Student: The target is the bacterial sulfur relay protein TusD (DsrE family), part of the TusBCD complex.

Target sequence: MARFIFILGRDDNEAATRCFQFAKVAHDKNHQVDLFLVDGGVNWADSGRDLSVRTQTGDCPNDYLPYLVEKEVPTGV

Starting nanobody sequence: QLQLVESGGGLVQAGGSMRLSCAASRNIGGYLLGWHRQAPGKQRELVAKILFAVTLYADSVKGRFTISRDNTKNTVYLQMNSLKVEDTAVYYCAAFHFLTQERYWGQGTQVTVSS

Computed backbone of the complex, before any changes:
């Protein structure tokens, strides 16, 4: 069991998707996970944000962020 | 301390609709917000939760209930449609602050669905 701190600092759909994906993977492997939104990344806290915009690999933030919310992964802004 | 006050509960016929409101005493940004319910003789169960643009629902209410929030009014809502007798319970508003790991509960509001 390790502790991972994921820091999202960009208002960028690809960066957010990868950040949330890796946070999910780490948590699914029973590691302790914290997530922080900083700088441009705080825009992902906007309740009106469209989480369904797909990356070039075809996934989106909505594939991963709901897992983090369901598991109550600590999320700082 | 954050205080949560529910309102909007009461008696409604099966198939009807009802909207619950939860007023917070201060800014609700940065909180994981939700609704829970407890029927007589049962354990309190999650109904819905919301963080940022993400909403999650218990399977028993999916498609019928909608959680939403208005940060400018520090208020969380639960729109309940197609109500069933099984939805009868005391509904509690809840907030969880990640940094302090504190959980806050409202007093609850009774929802009674008659057949």
């Amino acid at each position: 069991m390790a502790r991972f701190i994921f820091i999202l600092g960009r208002d960028d759909n690809e960066a957010a998707t990868r950040c949330f994906q890796f946070a999910k993977v780490a948590h699914d492997k029973n590691h302790q996970v914290d997530l922080f939104l900083v700088d441009g990344g705080v825009n992902w806290a906007d309740s009106g944000r469209d989480l369904s915009v797909r990356t070039q690999t075809g996934d989106c933030p909505n594939d991963y962020l709901p897992y983090l919310v369901e598991k109550e992964v600590p999320t700082g802004v | 301390q954050l205080q949560l006050v529910e309102s909007g509960g009461g008696l409604v016929q099966a198939g009807g609709s009802m909207r619950l409101s939860c007023a917070a005493s201060r800014n609700i940004g940065g909180y994981l917000l939700g609704w829970h319910r407890q029927a007589p003789g049962k354990q309190r169960e999650l109904v819905a939760k919301i963080l940022f643009a993400v909403t999650l629902y218990a399977d028993s209410v999916k498609g019928r209930f909608t959680i939403s929030r208005d940060n400018t009014k520090n208020t969380v809502y639960l729109q309940m449609n197609s109500l069933k007798v099984e939805d009868t319970a005391v509904y509690y508003c809840a907030a969880f602050h990640f940094l302090t790991q504190e959980r806050y509960w409202g007093q609850g509001t009774q929802v009674t669905v008659s057949s």

Tutor: All the structures and binding effects we discuss are computed predictions, and none is a measurement.

Student: Numbering each chain sequentially, the first trial is F96L in the binder's CDR3. What happens?

Tutor: F96 has no steady contact with the target. With leucine, predicted binding is much stronger, and F96L enters the parent sequence, the best design so far. L96 rests against target E72, while binder L32 and F98 leave that residue. F98 also trades target V73 for V77, and binder Q101 reaches target P74. The smaller side chain may let the loop settle more comfortably.

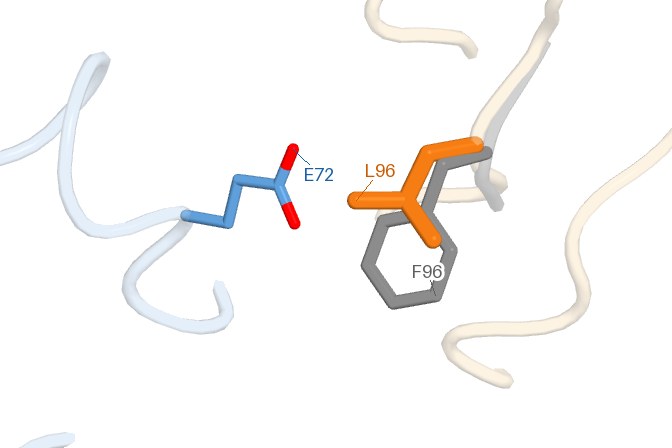
F96L beside target E72, with the old side chain gray, the new one orange and the target blue. Each close-up shows one of several predicted models, with close polar atoms joined by dashes; a bond that most other predictions lack is treated as absent in the text.

Student: What about A53G, in CDR2?

Tutor: A53 nestles against target loop residues S47, R49 and L51. Glycine is expected to hurt badly. It only grazes target D46, S47 and L51, so losing the methyl group probably leaves a gap and may loosen CDR2.

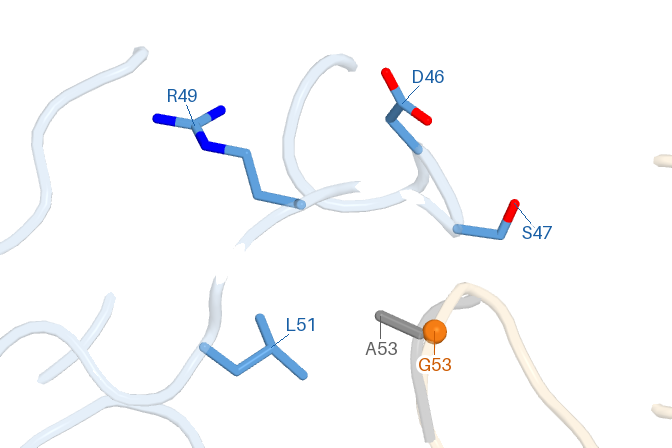
A53G with target D46, S47, R49 and L51.

Student: How does F98L fare in CDR3?

Tutor: F98 touches target V77. The leucine variant is a better predicted binder and becomes the parent sequence. L98 lies against target T75, their backbones sharing a hydrogen bond, and binder Q101 gains a hydrogen bond to the backbone of target E72. Removing the ring may help the chains line up.

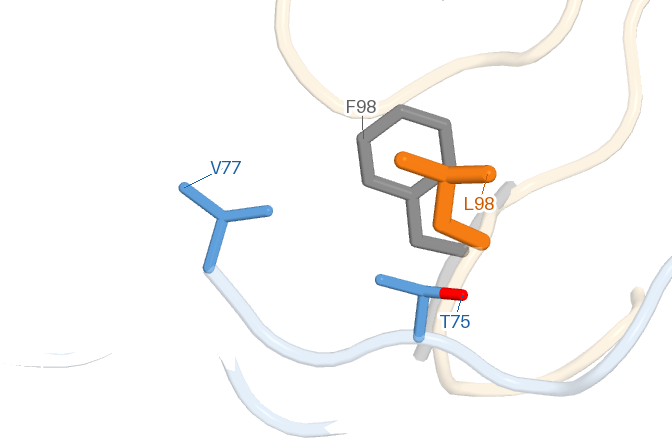
F98L with target T75 and V77.

Student: And L56V, in CDR2?

Tutor: L56 spans V69 and E70 on a target helix. Valine underperforms in silico. It keeps only the E70 contact, apparently being too short to cover the hydrophobic V69 as well.

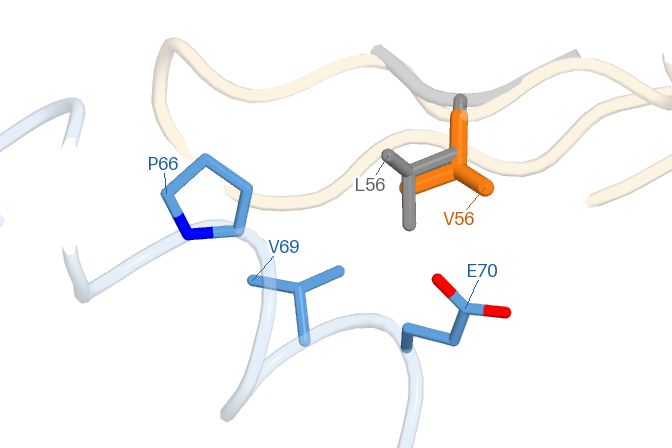
L56V near target P66, V69 and E70.

Student: What does V54M do in the same loop?

Tutor: V54 sits on a hydrophobic helical patch formed by target L65, P66 and V69. Predicted binding is much weaker with methionine. It meets the same residues, but binder K49 stops packing against target E70, and binder F52 loses target T75. The longer side chain may push its neighbours out of place.

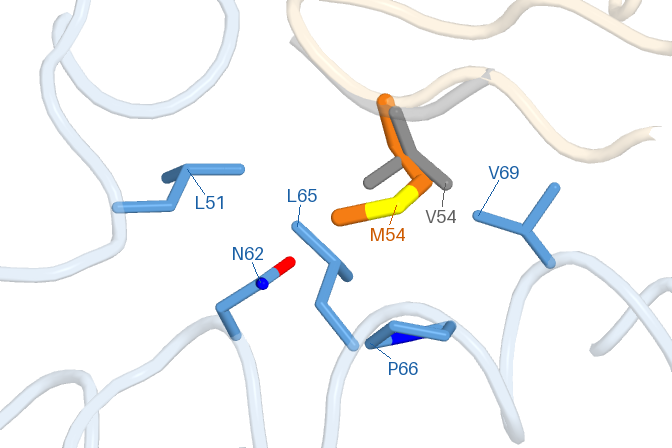
V54M among target L51, N62, L65, P66 and V69.

Student: Suppose CDR2 gains a hydroxyl through F52Y?

Tutor: F52 contacts target L37, A45, T75 and V77. The substitution is predicted to be harmful. Tyrosine keeps L37 and A45 but loses the others, although binder L32 gains target V69 and binder L99 gains packing and a backbone hydrogen bond with T75. The hydroxyl may be awkward to accommodate in this largely nonpolar site.

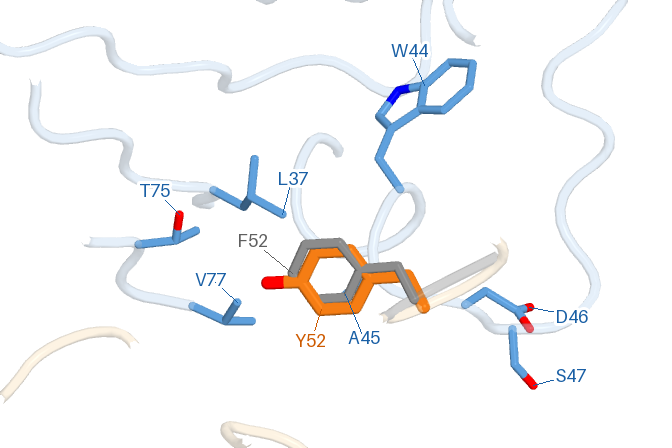
F52Y with target residues including L37, A45, T75 and V77.

Student: What about tyrosine in CDR3, with L98Y?

Tutor: L98 has its packing and backbone hydrogen bond with target T75. This variant is a poorer predicted binder. Tyrosine preserves both and adds target V77, so the contacts alone don't explain the result. Since phenylalanine also trails leucine, an aromatic ring may fit less well here.

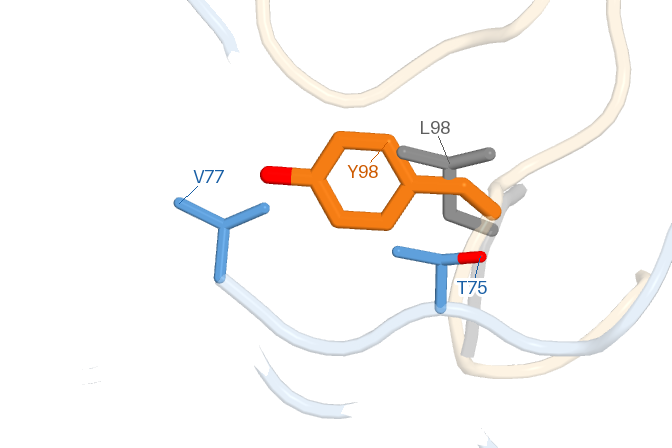
L98Y beside target T75 and V77.

Student: What comes of L51A in the binder's CDR2?

Tutor: Binder L51 leans on target V69. Alanine outperforms it in silico, so L51A joins the parent sequence. A51 still touches V69, binder F52 shifts from target L37 and V77 to L65 and V69, and binder L99 gains a backbone hydrogen bond with target T75. Trimming the side chain plausibly gives F52 room against the helix.

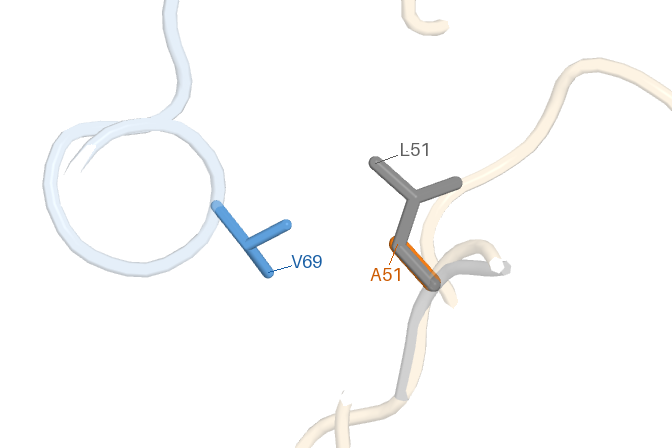
Binder L51A next to target V69.

Student: How does A53F compare with that parent sequence?

Tutor: A53 still lies against target S47, R49 and L51. Phenylalanine makes a far poorer predicted binder. The ring meets target D46, S47 and G48 instead, suggesting that it cannot fit where the methyl group sits.

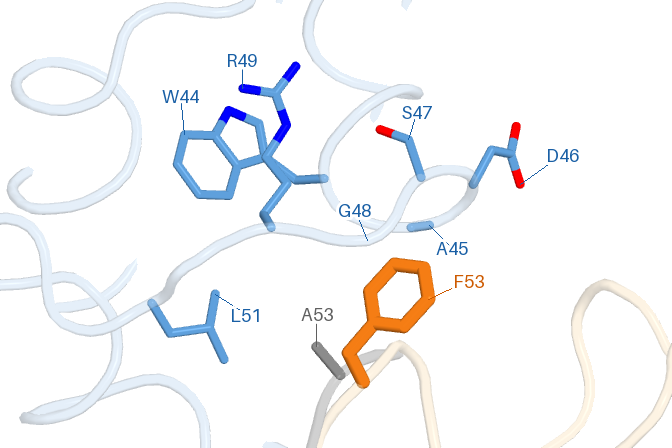
A53F with target residues including D46, S47, G48, R49 and L51.

Student: And F52P?

Tutor: F52 now touches target A45, L65, V69 and T75. Proline is predicted to be very harmful. Of those partners it retains only A45, while adding a backbone hydrogen bond with target S47. Binder L32 gains target E72, but binder A53 loses target S47 and R49, and binder K49 loses its packing against target E70. Proline probably both empties the ring's site and distorts CDR2.

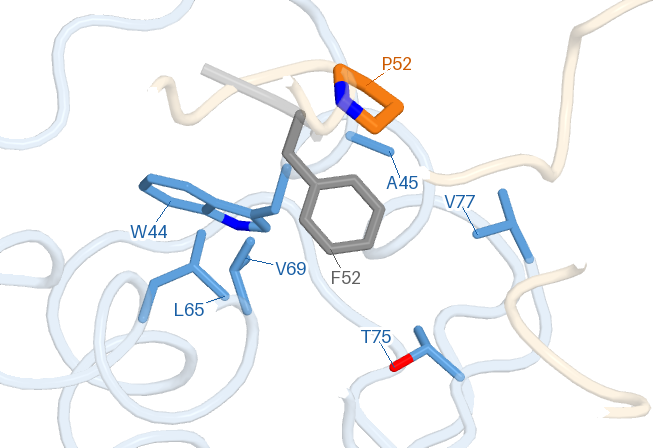
F52P among target W44, A45, L65, V69, T75 and V77.

Student: What happens with T55A, also in CDR2?

Tutor: T55 makes no lasting contact with the target. Predicted binding is essentially unchanged, and the parent sequence keeps threonine. Alanine makes no lasting contact either, which probably explains the tolerance.

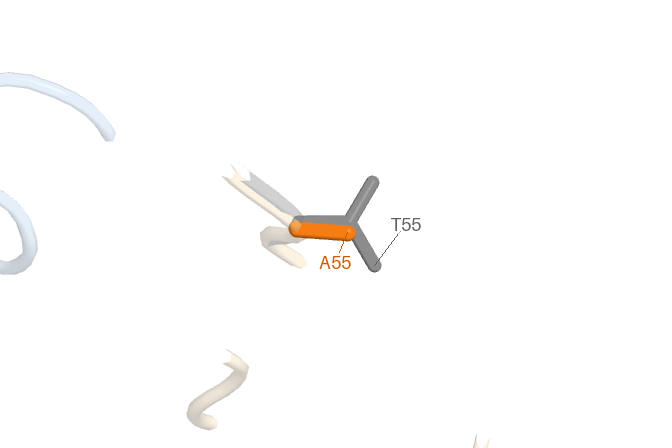
T55A, with no target residue close enough to be drawn.

Student: How about V54L?

Tutor: V54 covers target L65, P66 and V69. Leucine is expected to hurt. It keeps those partners and adds target L51, so touching more is not necessarily fitting better. As with methionine, the extra length may crowd the patch.

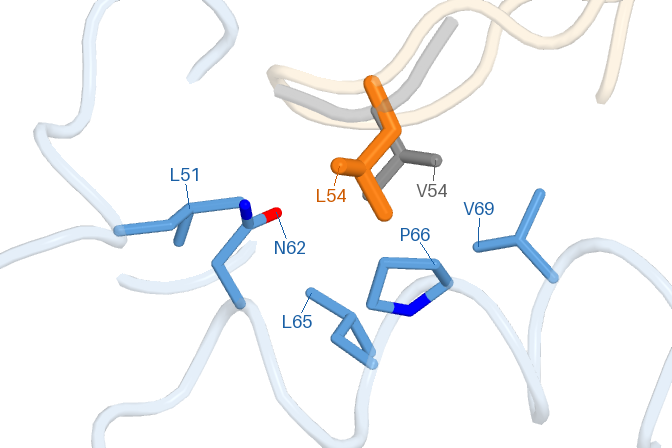
V54L with target L51, N62, L65, P66 and V69.

Student: And V54A at the same position?

Tutor: The comparison is again with valine on target L65, P66 and V69. Alanine underperforms in silico by a wide margin. It still reaches those residues, while binder F52 swaps target V69 for V77 and binder L32 picks up V69. Alanine probably underfills a space that leucine and methionine overfill.

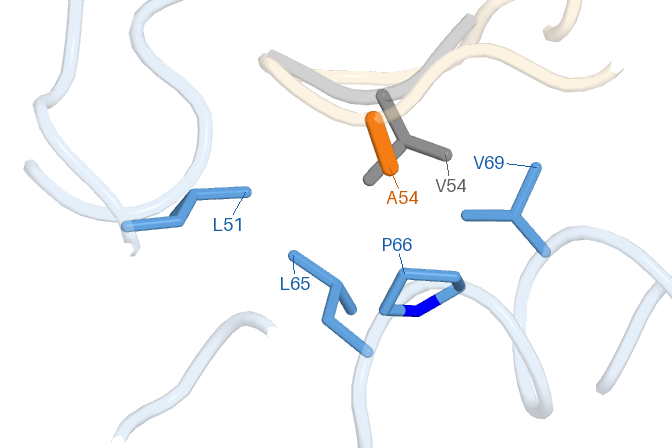
V54A with target L51, L65, P66 and V69.

Student: What is the prediction for A53L?

Tutor: Alanine's partners are target S47, R49 and L51. With leucine, predicted binding is far weaker. It keeps R49 and L51, loses S47 and adds target D46 and G48. Taken with glycine and phenylalanine, this suggests a site that rewards a methyl group and has little room for more.

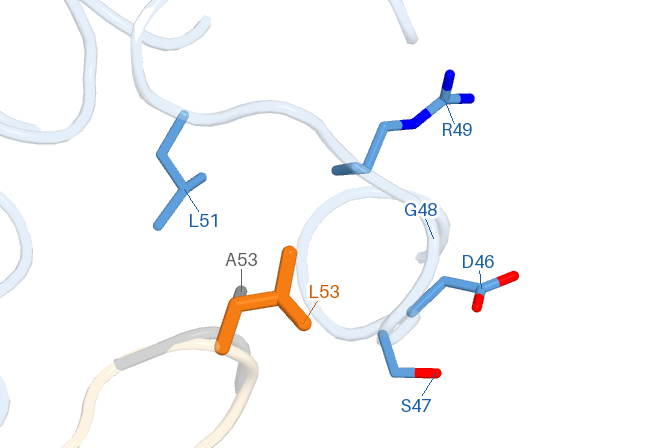
A53L beside target D46, S47, G48, R49 and L51.

Student: What if CDR3 gains a charge through L99R?

Tutor: L99 contacts target F36, T75 and G76, with a backbone hydrogen bond to T75. Arginine is predicted to be harmless but brings no clear gain, so leucine stays. R99 retains the hydrogen bond and the G76 contact while losing the other packing. The backbone may matter more here than the side chain.

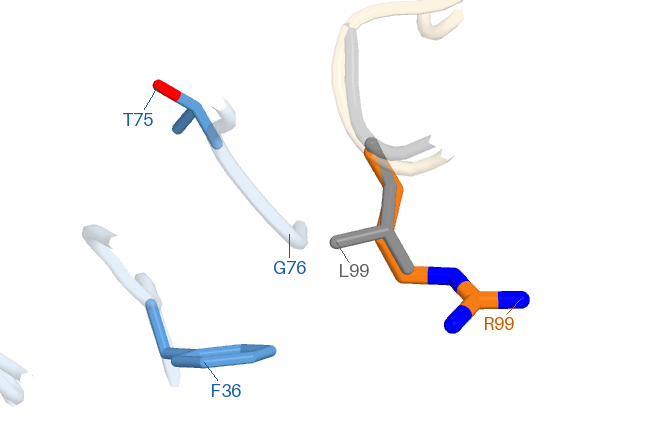
L99R with target F36, T75 and G76.

Student: And F52L, back in CDR2?

Tutor: F52 bridges target A45, L65, V69 and T75. Leucine gives a poorer predicted binder. It reaches only A45 and L65, so hydrophobicity alone seems insufficient. Alongside tyrosine and proline, this points to a preference for a broad, wholly nonpolar ring.

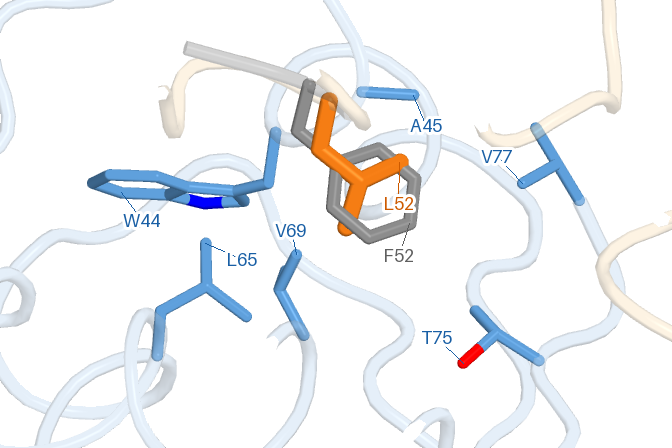
F52L among target W44, A45, L65, V69, T75 and V77.

Student: Which design comes out best overall?

Tutor: The one carrying L51A, F96L and F98L, a far better predicted binder than the start, with a confidently modelled interface.

Its sequence is: QLQLVESGGGLVQAGGSMRLSCAASRNIGGYLLGWHRQAPGKQRELVAKIAFAVTLYADSVKGRFTISRDNTKNTVYLQMNSLKVEDTAVYYCAALHLLTQERYWGQGTQVTVSS

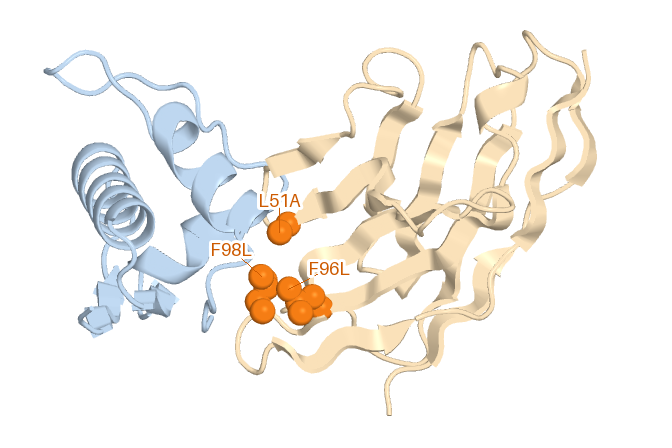
The whole final complex, with the target pale blue, the binder pale orange and the side chains that differ from the start as orange spheres.

Student: So what does this target want from a binder?

Tutor: The predictions favor closely sized nonpolar side chains in CDR2: phenylalanine at 52 between target A45, L65, V69 and T75, alanine at 53 against the loop around target S47, and valine at 54 on the helical patch. Flanking them, a small alanine is preferred at binder position 51, and leucine at 56, long enough to reach target V69.

In CDR3, they favor leucine over the aromatic residues compared at 96 and 98, with the backbones of binder 98 and 99 hydrogen bonded to target T75. In the model, binder K49 and R103 form salt bridges with target E72 and binder Q101 bonds to its backbone, though no trial tests these residues directly.

Binder positions 55 and 99 tolerate the substitutions tried. The predictions argue against shrinking or enlarging 53 and 54, shortening 56, and removing the ring at 52 or adding a hydroxyl to it.